Designing a minibinder against a YgiT-type zinc finger protein

The surface our binder covers is a mix of strands, loops and helix on a bacterial YgiT-type zinc finger domain-containing protein. All structures and outcomes here are computed, so experiments might tell a different story.

The target: MMKCVFCKGSLVKKMVEEEVKAGNDHILAEVEAEVCVNCHERYFPQGTIDYLQKLKKELKNKKEQFKPVGQVFRAA

The starting binder, 79 residues long: QLDLFGLRARNVYIRLRPDHVLLVAEFEKGDRSAPGAITFYKDGSMAIDADDEDDLSRLAEILASLSRDQAREIFRRLQ

Backbone model:
Amino acid sequence: MMKCVFCKGSLVKKMVEEEVKAGNDHILAEVEAEVCVNCHERYFPQGTIDYLQKLKKELKNKKEQFKPVGQVFRAA
Amino acid sequence: QLDLFGLRARNVYIRLRPDHVLLVAEFEKGDRSAPGAITFYKDGSMAIDADDEDDLSRLAEILASLSRDQAREIFRRLQ
Repeated sequence: MMKCVFCKGSLVKKMVEEEVKAGNDHILAEVEAEVCVNCHERYFPQGTIDYLQKLKKELKNKKEQFKPVGQVFRAA
Repeated sequence: QLDLFGLRARNVYIRLRPDHVLLVAEFEKGDRSAPGAITFYKDGSMAIDADDEDDLSRLAEILASLSRDQAREIFRRLQ
């Protein structure tokens, strides 16, 4: 069974909210990850990475399918 | 399953960071194979980890067969 690379803690499979940057936009998505119980590092199966990359592409072409959740401000 | 530049990886788990990506998998290239971890940095440098000295040695041989440009491209494609 895979252990955390950094602290050797056990991993648990759970749904997490992952933030993905797409240019100046940020996407929040619920995805499955293996999460270390000790240091909380997240490890994603490849299918999850493929899905997140698909979301980044879709934001450029189908922005109406995404619900805005807040604002980002540039510091003056 | 990953397949880039002759590097194949099965049962892949990925830890993604802005300047590096860590892959935990069963790696294969040519006639060499080993389980473990490979980190691909944005600048094309690479690191390996494995529990077993034989696996570490095999991963090192796999790493030696990848160019810095290939490592940068693997990093980029997983972003």

Each round makes one or more changes to the binder and compares the result with the baseline, the best design so far.

Problem 1. With Q1L and V24I, would the binder hold the target more firmly?

Solution. No, far less firmly, the model predicts. In the baseline, binder Q1 makes a backbone hydrogen bond with target Q46, and V24 rests against target M2. The variant has no reliable bound arrangement, so we cannot say which change is responsible.

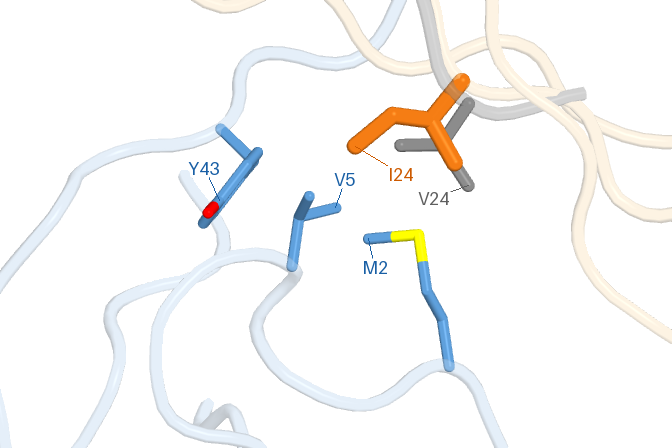
V24I near target M2, V5 and Y43, with the old side chain gray, the new one orange and target residues blue. These views use one predicted model apiece and draw its polar contacts as dashes; the text follows the consensus of the predictions, so the two can differ.

Problem 2. Would Y13R with I14L make any difference to binding?

Solution. Yes, predicted binding is much weaker. Binder Y13 lies against target M2, E34 and P45, while I14 pairs its backbone with target F44 and touches I49. With both strand residues replaced, the model cannot place the binder with confidence.

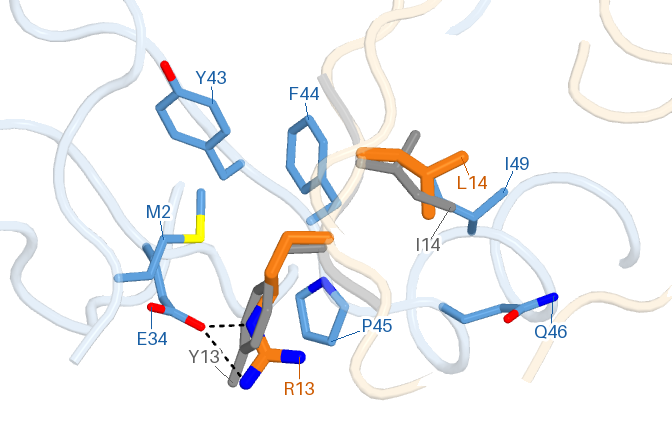
Y13R and I14L near target M2, E34, F44, P45 and I49.

Problem 3. Do R17S and D51S push affinity up or down?

Solution. Down, by prediction. Binder R17 gives up a salt bridge with target E41, and loop residue D51 its faint contact with target K8. Neither serine engages the target, though binder L16 now meets target I49. The lost charge pair is a plausible cause, but it is not tested alone.

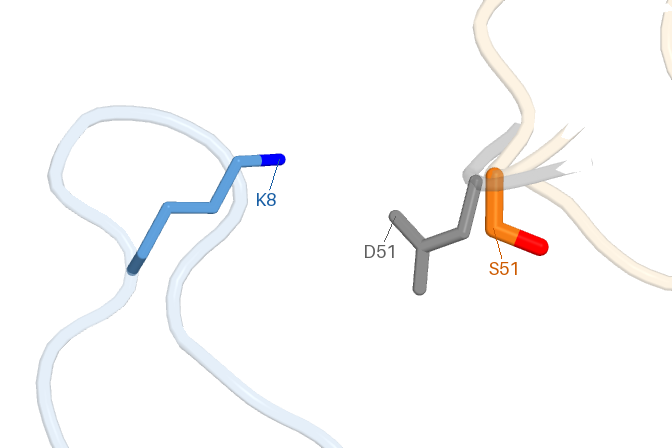
D51S near target K8.

Problem 4. Should we expect L2M to alter binding?

Solution. Yes, the prediction improves, and L2M enters the baseline. In the binder's first strand, leucine makes a backbone hydrogen bond with target Q46, whereas methionine packs against that residue. Its long, flexible side chain probably fits the surface better.

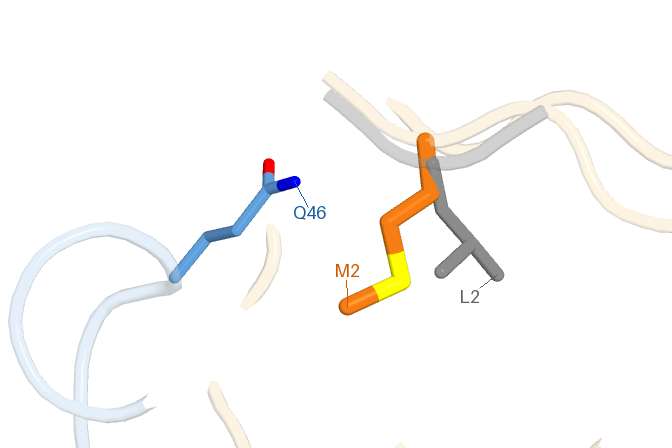
L2M beside target Q46.

Problem 5. Is L78Q better, worse or the same for binding?

Solution. Far worse, as modelled, with no dependable docking. L78, in the binder's second helix, only grazes target I49 and Q53, which hardly explains so large a loss. Perhaps the leucine supports the binder's own fold.

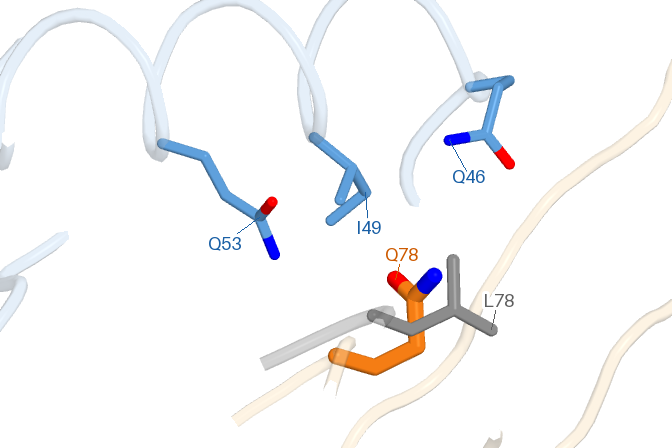
L78Q near target Q46, I49 and Q53.

Problem 6. Would R15F give the binder a firmer hold?

Solution. No, the predicted hold loosens. Phenylalanine on this binder strand covers target F6, E41 and Y43 just as arginine does, but cannot form the salt bridge with E41. Packing alone seems insufficient here.

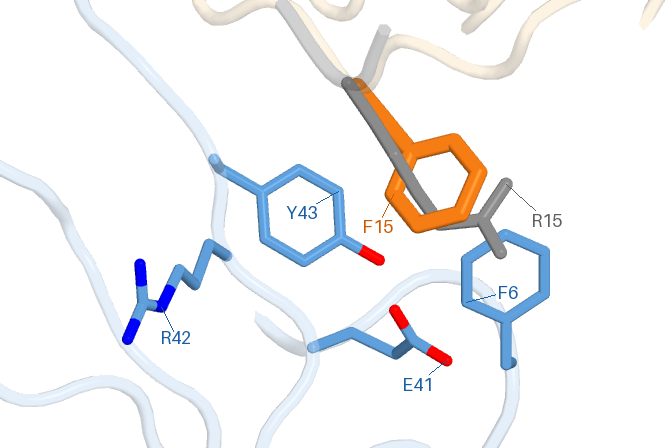
R15F among target F6, E41 and Y43.

Problem 7. Would D51Y bind any differently from the baseline?

Solution. Yes, more weakly in the model. In this baseline, binder D51 forms a salt bridge with target K8. Tyrosine instead hydrogen-bonds to the backbone of target K3 and lies against K3, V5 and K8. Binder Y13 gains contact with target F44, and binder A37 replaces L22 against target V5. The added contacts apparently do not repay those lost.

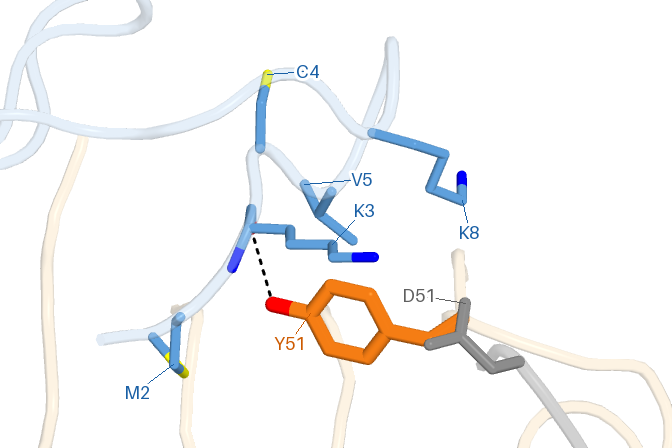
D51Y near target K3, V5 and K8.

Problem 8. Which way do Y13M and D54L move affinity?

Solution. Up, the model says, and both are carried forward. Binder M13 keeps tyrosine's contacts with target M2, E34, Y43 and P45 and also reaches F44. Position 54, in the binder's first helix, has no lasting target contact either way, and binder D49 loses its salt bridge with target K8. A flexible fit at 13 may help, but the credit belongs to the pair.

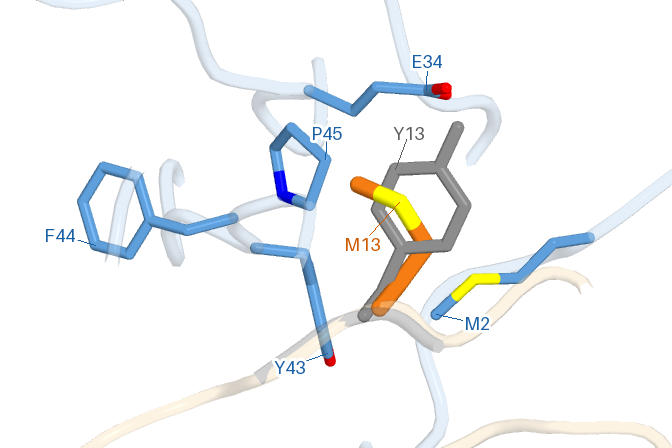
Y13M among target M2, E34, Y43, F44 and P45.

Problem 9. Will M13L with R15P leave binding intact?

Solution. No, predicted binding falls steeply. Binder residue 13 loses target M2 and F44, and residue 15 loses target F6 and the E41 salt bridge. Nearby binder residues find new contacts, but R77 and Q79 lose their backbone hydrogen bonds with target Q53 and K56. Proline, lacking a backbone NH, may distort the strand.

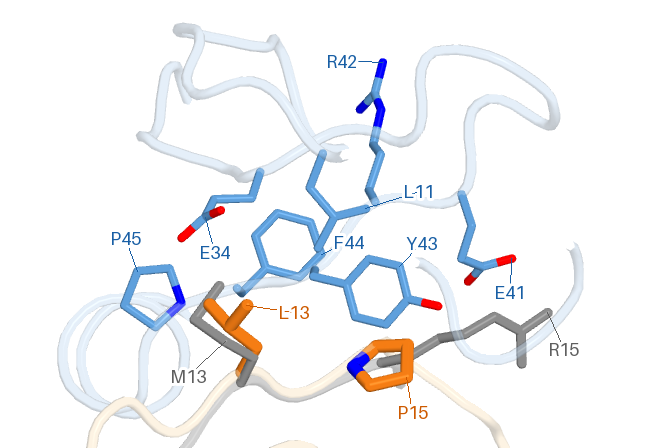
M13L and R15P near target E34, E41, Y43, F44 and P45.

Problem 10. How does I14V compare with the baseline?

Solution. Predicted binding is about the same, so I14 stays. Valine drops a contact with target Q46 but keeps the backbone pairing with target F44 and the packing on I49. Both side chains branch at the beta carbon, a shape that suits strands.

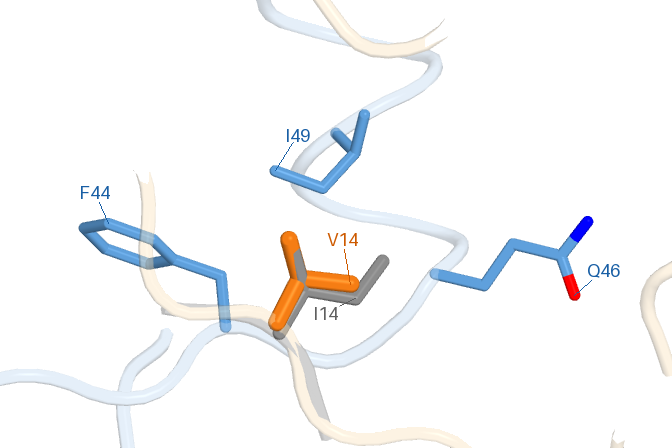
I14V near target F44, Q46 and I49.

Problem 11. Had the binder carried M2S and R15F, would it hold more firmly?

Solution. No, far less firmly, by prediction. The short serine scarcely reaches target Q46, although binder V12 now does, and F15 again lacks the salt bridge with target E41. R15F alone costs less on an earlier baseline, suggesting that serine adds to the loss.

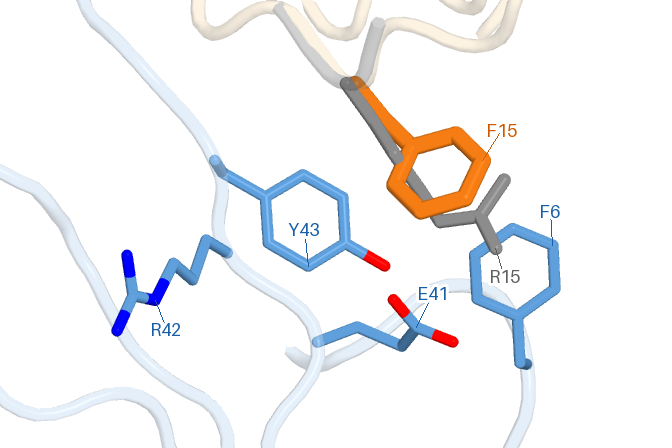
R15F beside target F6, E41 and Y43.

Problem 12. Would R15H with Q79F shift binding?

Solution. Essentially not, in the model, and the baseline stands. Histidine keeps the packing and trades the salt bridge with target E41 for a hydrogen bond. Binder residue 79 moves its backbone hydrogen bond from target K56 to Q53, and binder D49 regains target K8. A hydrogen bond to E41 may be enough, though the other shifts could mask a cost.

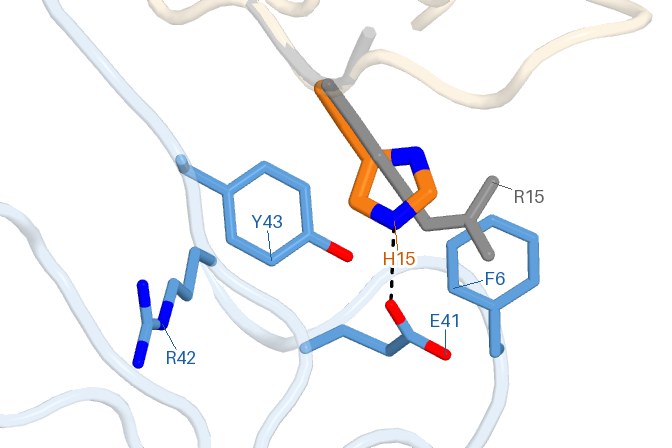
R15H among target F6, E41 and Y43.

Problem 13. Do R17F and R77Y raise or lower affinity?

Solution. They lower predicted affinity sharply. Binder R17 supplies a salt bridge to target E41, and R77 a backbone hydrogen bond with target Q53. With rings replacing both charged side chains, no credible complex emerges, and we cannot divide the blame.

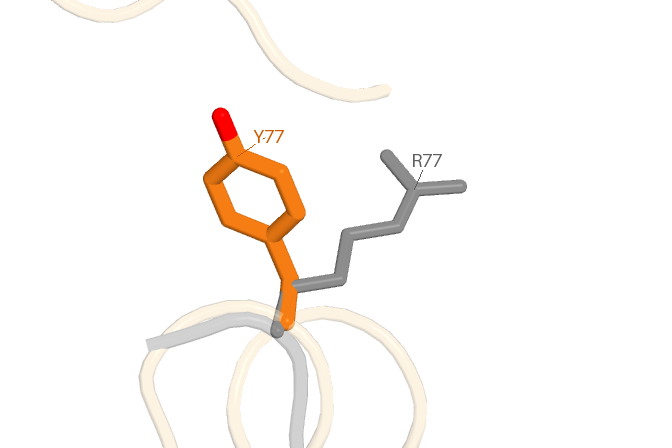
R77Y, with no target residue close enough to be drawn.

Problem 14. Should we expect M13Q to preserve binding?

Solution. No, the prediction worsens. Glutamine keeps target M2 and adds a hydrogen bond to target E34, but gives up packing on Y43, F44 and P45. This largely nonpolar patch seems to value hydrophobic cover above that bond.

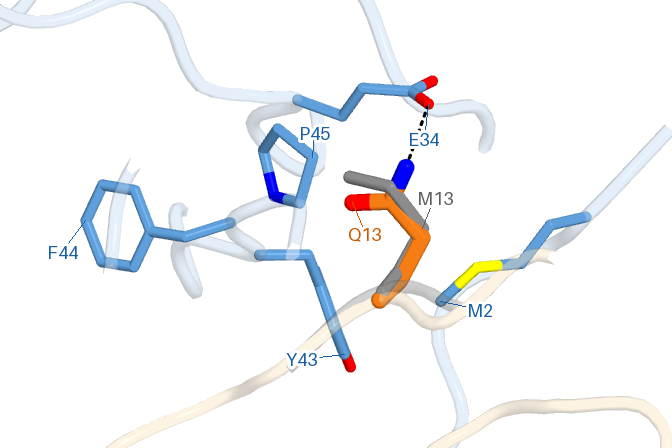
M13Q near target M2, E34, Y43, F44 and P45.

Problem 15. Is M2E a better or worse binder than the baseline?

Solution. Much worse, as computed. Binder M2 lies against target Q46, while glutamate makes no persistent target contact. A charged group probably prefers water to this packing role.

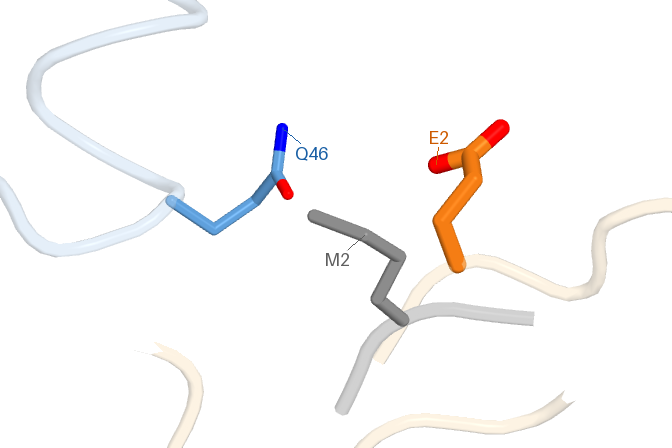
M2E near target Q46.

Problem 16. Would I14R tighten the binder's grip?

Solution. No, the predicted grip is far weaker, with no trustworthy placement. Binder I14 pairs with the backbone of target F44 and nestles against Q46 and I49. A long, charged arginine is probably hard to accommodate there.

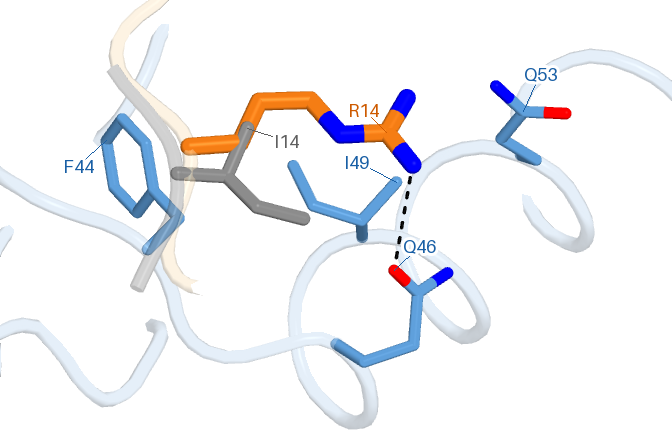
I14R near target F44, Q46, I49 and Q53.

Problem 17. Would M13L with R15Y bind any differently?

Solution. Yes, more strongly by prediction, and both join the baseline. Binder L13 covers target M2, E34, Y43 and P45, giving up F44. Y15 packs on target F6, E41 and Y43, and hydrogen-bonds to E41 in place of the salt bridge. Tyrosine's hydroxyl plausibly supplies what phenylalanine lacks, though neither change is tested alone.

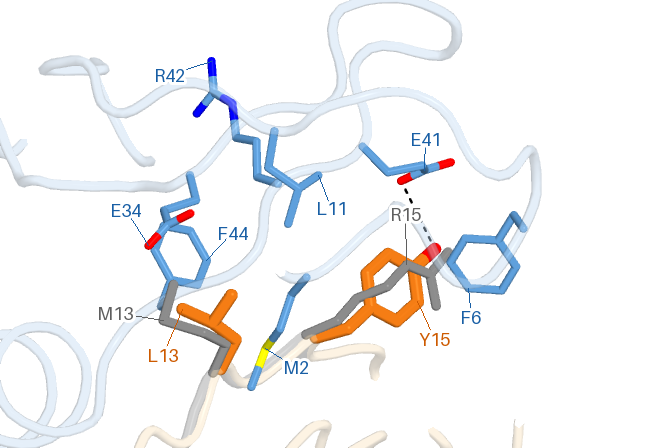
M13L and R15Y near target M2, F6, E34, E41 and F44.

Problem 18. Does Q1W push affinity up or down?

Solution. Down, according to the model. At the binder's tip, glutamine and tryptophan both merely brush target Q46, so the contacts do not explain the loss.

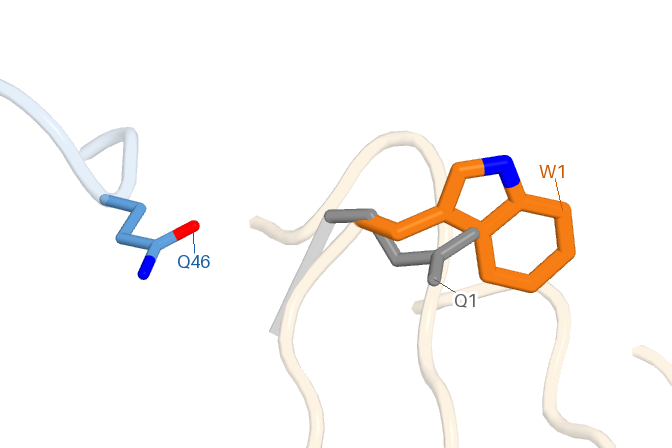
Q1W near target Q46.

Problem 19. Will Y15E with L78I leave binding as it is?

Solution. No, predicted binding suffers badly. Binder E15 keeps the packing but replaces the hydrogen bond to target E41 with a negative charge close to it, so repulsion is a likely contributor. New backbone hydrogen bonds, from binder I78 to target Q53 and binder Q1 to target Q46, do not compensate.

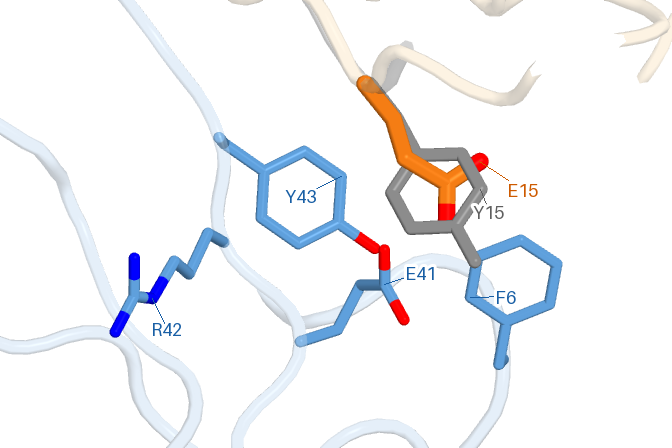
Y15E among target F6, E41 and Y43.

The best design is the one from round 17, carrying L2M, Y13L, R15Y and D54L relative to the start. Its interface is modelled with confidence, and its predicted binding is far better than the starting binder's.

Its sequence: QMDLFGLRARNVLIYLRPDHVLLVAEFEKGDRSAPGAITFYKDGSMAIDADDELDLSRLAEILASLSRDQAREIFRRLQ

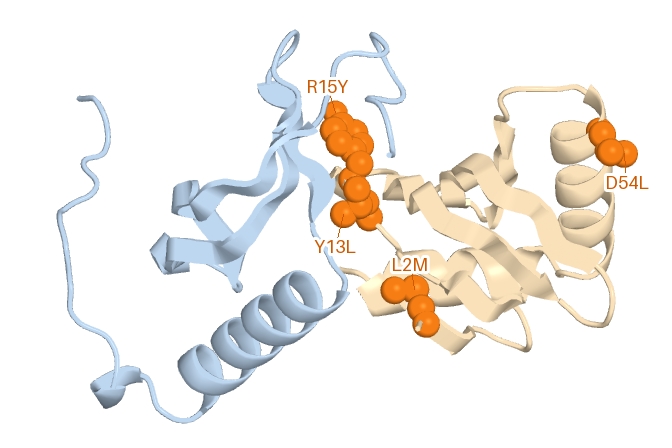
The final complex, with the target pale blue, the binder pale orange and the side chains that differ from the start as orange spheres.

What does this target want? The predictions favor an interface centered on binder positions 13 to 15. At 13, they favor a hydrophobic side chain, such as leucine or methionine, over target M2, Y43 and P45. At 14, isoleucine or valine touches target I49 while the backbone pairs with F44. At 15, the side chain should cover target F6 and Y43 and offer E41 a hydrogen bond or positive charge, as tyrosine, histidine and arginine do.

Around this core, the predictions favor methionine at binder position 2 against target Q46, and keeping binder Q1, R17, D51 and L78. Binder L16, L22 and V24 add nonpolar packing, while R77 and Q79 make backbone hydrogen bonds with target Q53 and K56.

They argue against glutamate at 2, glutamine at 13 or 78, arginine at 14, phenylalanine at 15, and bulky rings at 1 or 51. Serine at 2 and proline or glutamate at 15 also look unfavorable, though each is seen only alongside another change.